Biochemist: An arginine on a helix of our target, 2-amino-4-hydroxy-6-hydroxymethyldihydropteridine pyrophosphokinase from Bacteroidales, forms a salt bridge with a nanobody.

The target: MNSALISLASNSPDKQGQMEKAFAELQAMGIVAEASSIYETAPCGNPRHPNYLNAVVRIDTSAEYQALHDTLKAMERAHGRTPQSKLSGEIPLDIDIVVWNGETLRPQDYGREYFQIGLNEIESAVKNQHPYPIVTH

The starting nanobody: ELQLVESGGGLVQAGGSLTVSCAASGDISSIFYMGWSRQAPGKERELVAEIFGSGSIYYADTVKGRFTISRDNAKNTLYLQMNSLKPEDTAMYYCAAITIVGGDQSKHWGQGTQVTVSG

Structural biologist: The structures are computed, so every effect on binding is a prediction rather than a measurement. Numbering runs sequentially along each chain, with no antibody scheme. That arginine is Arg77, paired with the binder's Glu50.

Biochemist: What about leucine in place of the binder's Gln105? This CDR3 glutamine touches target Ala63 and Ala67 and hydrogen-bonds to Thr71.

Structural biologist: The variant is predicted to bind worse. Leucine reaches target Met29, Ala63 and Leu68, which apparently cannot repay the lost hydrogen bond.

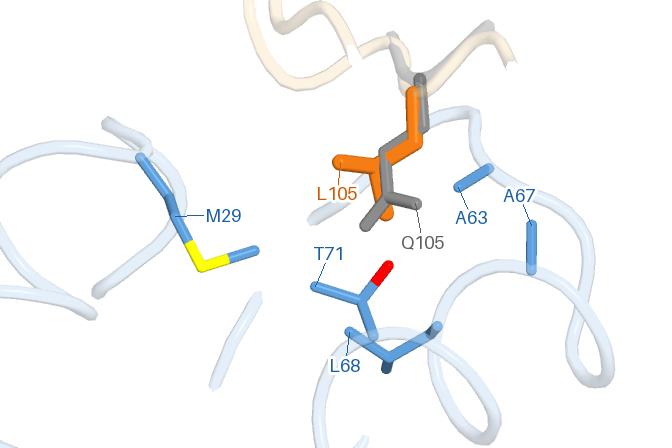
Leucine (orange) in place of Gln105 (gray), with target Met29, Ala63, Ala67, Leu68 and Thr71 (blue). Dashes in these pictures mark polar contacts in a single prediction; only those that persist from model to model count as bonds in the text.

Biochemist: In CDR2, glycine in place of Ser56 and threonine in place of Tyr58? The serine hydrogen-bonds to target Lys21 and Glu25, the tyrosine lies against Arg77, and both touch Ala78.

Structural biologist: That is expected to be a much weaker binder. No reliable binding arrangement emerges, and either substitution could be responsible.

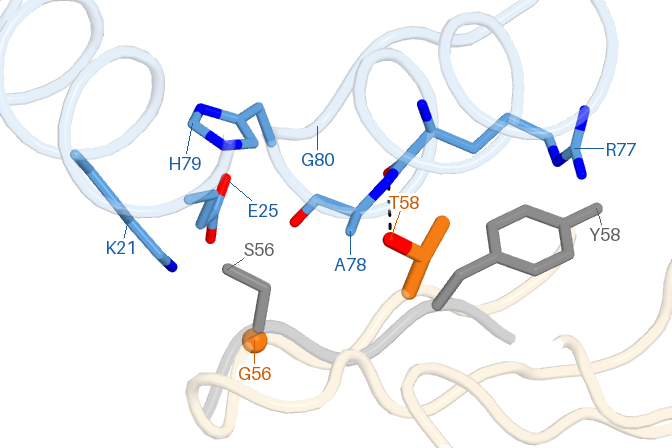
Glycine and threonine in place of Ser56 and Tyr58, with target Lys21, Glu25, Arg77 and Ala78.

Biochemist: And histidine in place of CDR2's Ser54, which touches and hydrogen-bonds to target Glu25?

Structural biologist: Far inferior by the score, with no dependable placement. The ring may be too bulky there.

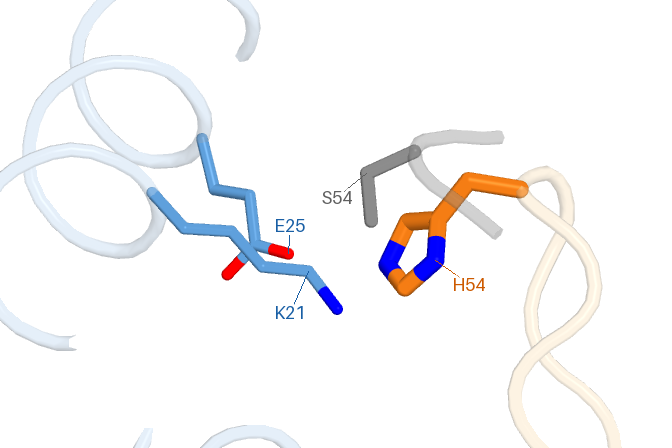
Histidine in place of Ser54, with target Lys21 and Glu25.

Biochemist: Glutamate in place of Tyr58, the ring against target Arg77 and Ala78?

Structural biologist: It is predicted to bind much worse, and its position is uncertain. Glutamate could pair with arginine, but a broad aromatic face probably suits this spot better.

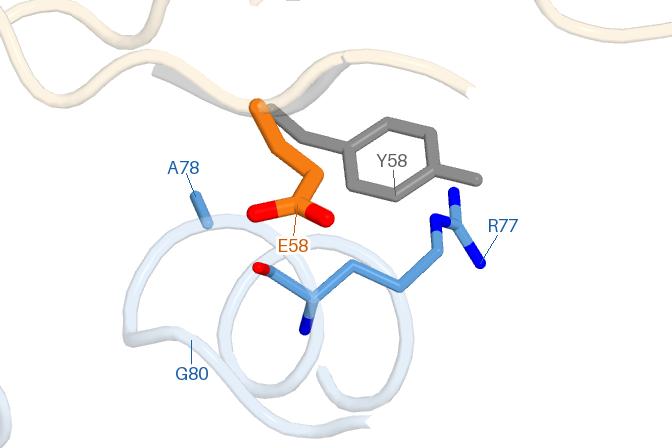
Glutamate in place of Tyr58, overlaid on the earlier design's pose, with target Arg77, Ala78 and Gly80.

Biochemist: How about arginine in place of Ser54, the partner of target Glu25, plus glycine in place of CDR3's Ile100, which touches target Met29?

Structural biologist: A much weaker binder is expected, with no trustworthy complex. Crowding by arginine and the loss of isoleucine's nonpolar surface are both plausible causes.

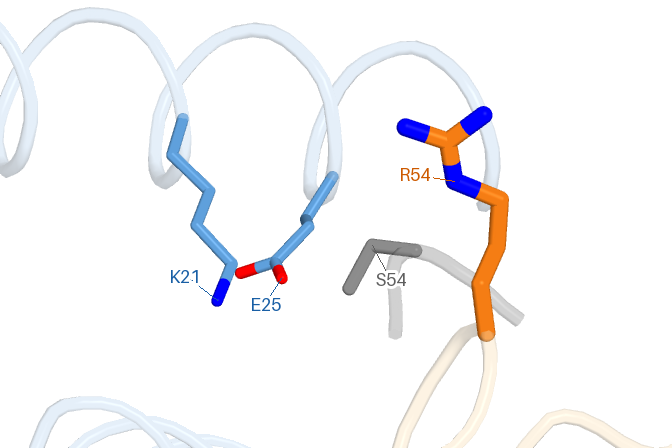
Arginine in place of Ser54, with target Lys21 and Glu25.

Biochemist: What does asparagine in place of Tyr58 do, where the ring meets target Arg77 and Ala78?

Structural biologist: By the score it is far inferior, and it cannot be placed reliably. Asparagine is neutral, so losing the ring may matter more than charge.

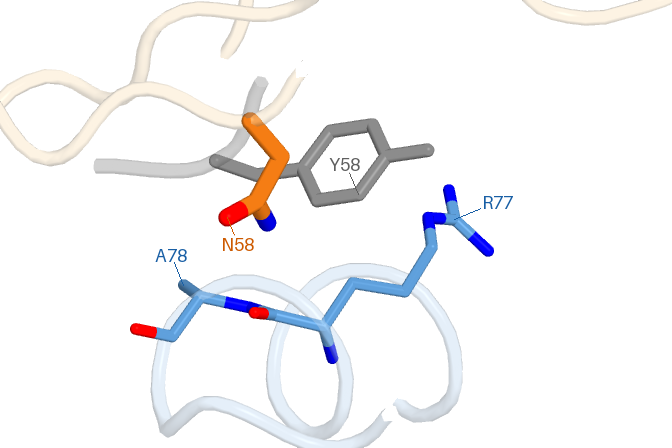
Asparagine in place of Tyr58, with target Arg77 and Ala78.

Biochemist: Leucine in place of both Phe32 and Ile100? The CDR1 phenylalanine touches target Glu25, Ala28, Met29 and Thr71; the isoleucine touches Met29.

Structural biologist: This design is predicted to bind better and becomes the running best. Leu32 keeps only target Met29, while Leu100 settles against Ala63 and Ala67. The binder's Gly103 loses its backbone hydrogen bond to target Thr61, and its Gln105 leaves target Ala63. The leucines may fit this nonpolar patch more comfortably, though neither can be credited alone.

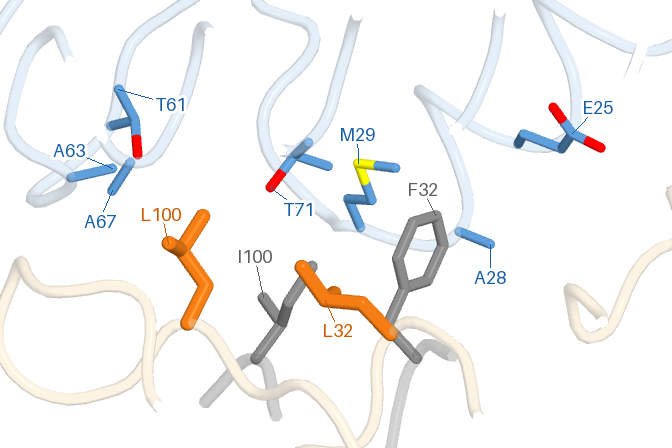
Leucines in place of Phe32 and Ile100, with target Glu25, Met29, Ala63, Ala67 and Thr71.

Biochemist: From there, glycine in place of Ser54, still hydrogen-bonded to target Glu25?

Structural biologist: That is expected to be a much weaker binder. Glycine only grazes target Lys21 and Glu25, suggesting that the hydroxyl matters as well as small size.

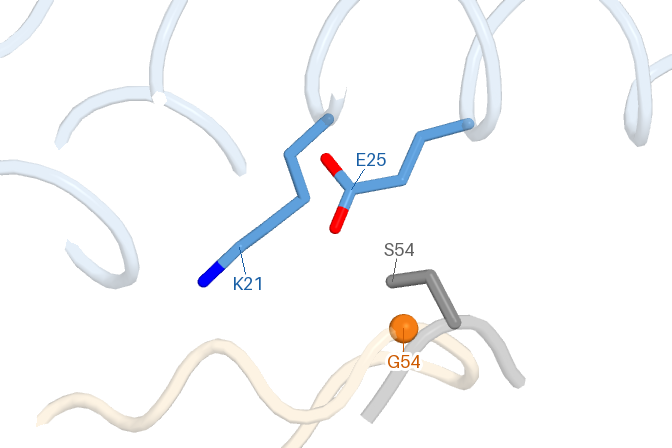
Glycine in place of Ser54, with target Lys21 and Glu25.

Biochemist: Next door, leucine in place of Gly53, which has no consistent target contact?

Structural biologist: It is predicted to bind far worse, with no convincing placement. Contacts don't explain this; perhaps the loop needs glycine's compactness or backbone freedom.

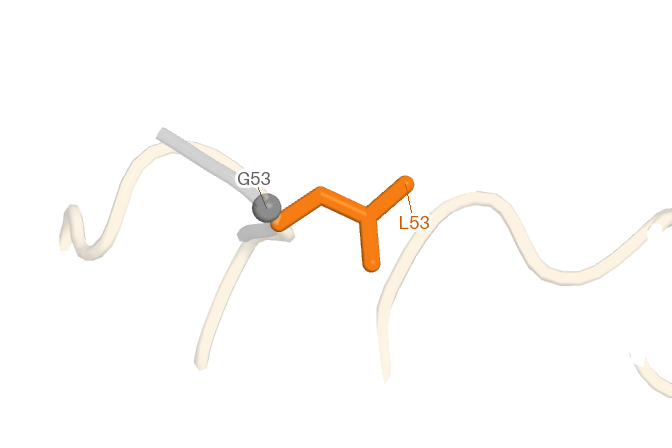
Leucine in place of Gly53, with no target residue near enough to draw.

Biochemist: Leucine in place of Ile57, with serine in place of Gln105? The CDR2 isoleucine skims target Arg77 and Ala78; the glutamine touches Ala67 and hydrogen-bonds to Thr71.

Structural biologist: This step is far inferior by the score. Leu57 skims the same residues, while Ser105 loses regular contact, although the binder's Gly102 gains a backbone hydrogen bond to target Ser62. Serine may be too short, but the substitutions aren't separated.

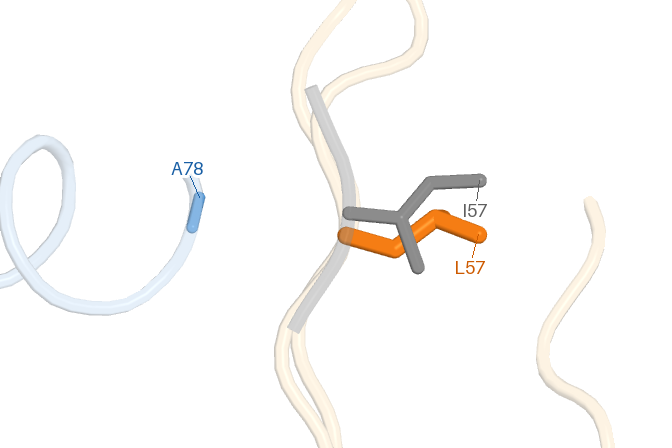
Leucine in place of Ile57, with target Ala78.

Biochemist: Tryptophan in place of CDR1's Tyr33, which rests on target Thr71 and Ala74, and threonine in place of Gln105, the partner of target Ala67 and Thr71?

Structural biologist: The pair is predicted to bind much worse and gives no reliable complex. A larger ring, a shorter polar side chain, or both could disturb the fit around Thr71.

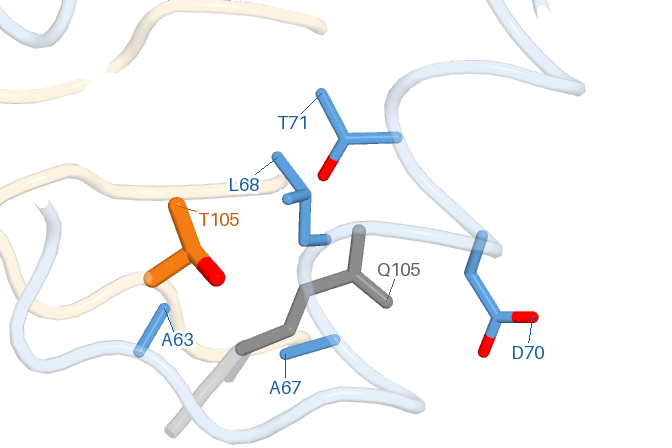
Threonine in place of Gln105, with target Ala63, Ala67, Leu68, Asp70 and Thr71.

Biochemist: Glutamine in place of Ile98, a CDR3 residue without lasting target contact?

Structural biologist: That is expected to be a stronger binder, so Gln98 joins the leucines in the running best. It lightly brushes target Ala67, Asp70 and Thr71. An amide may suit that partly polar surface, but such faint contacts explain little.

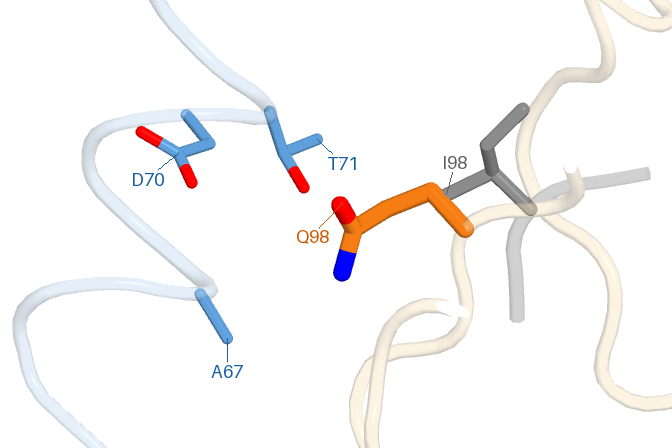
Glutamine in place of Ile98, with target Ala67, Asp70 and Thr71.

Biochemist: On this background, what of glycine in place of Ser54, with its hydrogen bond to target Glu25?

Structural biologist: Again it is predicted to bind far worse. Glycine makes no persistent contact, which supports a role for the hydroxyl.

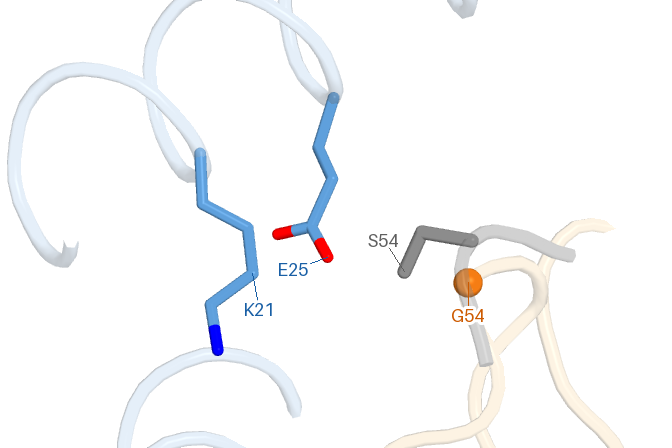
Glycine in place of Ser54, with target Lys21 and Glu25.

Biochemist: Arginine in place of CDR3's Val101, which has no regular target partner?

Structural biologist: It is about level by the score, so valine stays. Arginine just reaches target Ser62, probably too marginally to matter.

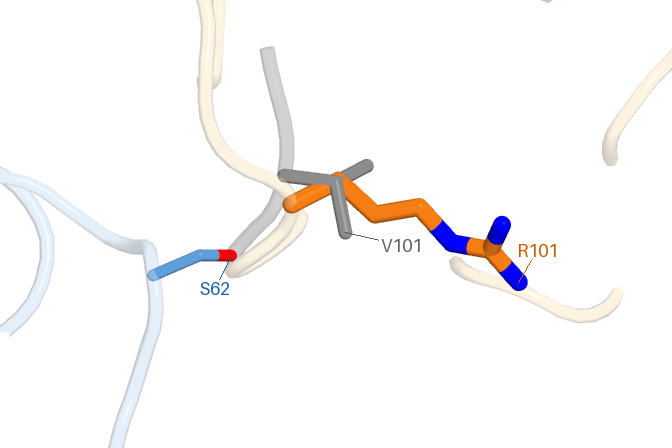
Arginine in place of Val101, with target Ser62.

Biochemist: And leucine in place of Ser56, which hydrogen-bonds to target Lys21 and Glu25?

Structural biologist: A weaker binder is expected. Leucine leans on target Ala78 and His79 instead, and the binder's Ser54 also loses its hold on Glu25. The new packing seems a poor exchange for that polar network.

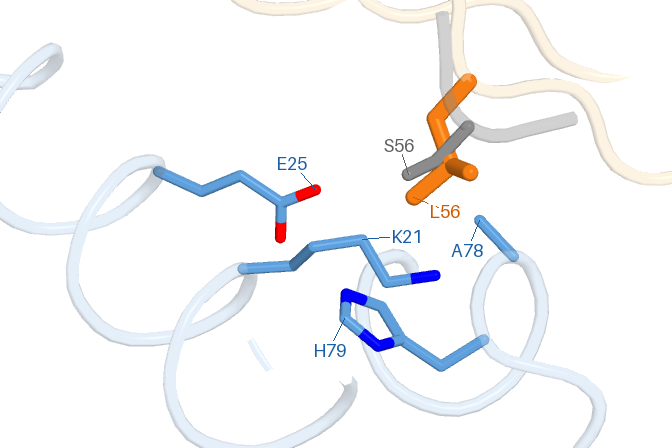
Leucine in place of Ser56, with target Lys21, Glu25, Ala78 and His79.

Biochemist: Which design is best overall?

Structural biologist: The one carrying Leu32, Gln98 and Leu100. It is predicted to bind far better than the start, with moderate confidence in its modelled interface.

Its sequence: ELQLVESGGGLVQAGGSLTVSCAASGDISSILYMGWSRQAPGKERELVAEIFGSGSIYYADTVKGRFTISRDNAKNTLYLQMNSLKPEDTAMYYCAAQTLVGGDQSKHWGQGTQVTVSG

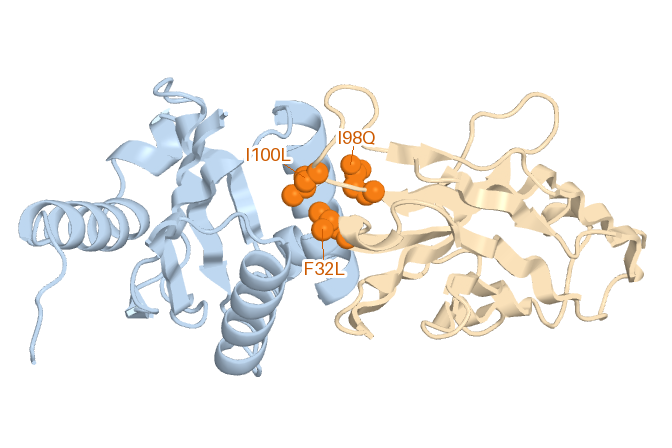
The whole final complex, target pale blue and binder pale orange, with side chains that differ from the start as orange spheres.

Biochemist: So what does this target want from a binder?

Structural biologist: The predictions favor small hydroxyl side chains at binder positions 54 and 56, facing target Glu25 and Lys21, with glycine kept at 53. They also favor tyrosine at 58 against target Arg77, which the binder's Leu47 and Glu50 meet too. The binder's aromatic Tyr33 and Phe52 cover the target helix from Thr71 to Ala78, although no step isolates their contributions.

For the nonpolar patch of target Met29, Ile31, Ala63 and Ala67, the predictions favor leucines at 32 and 100, taken together. Glutamine is preferred at 98 and 105, though neither is among the final model's main contacts. They argue against enlarging either serine or removing its hydroxyl, trading Tyr58 for a smaller polar residue, and giving up side-chain hydrogen bonds for extra nonpolar contact.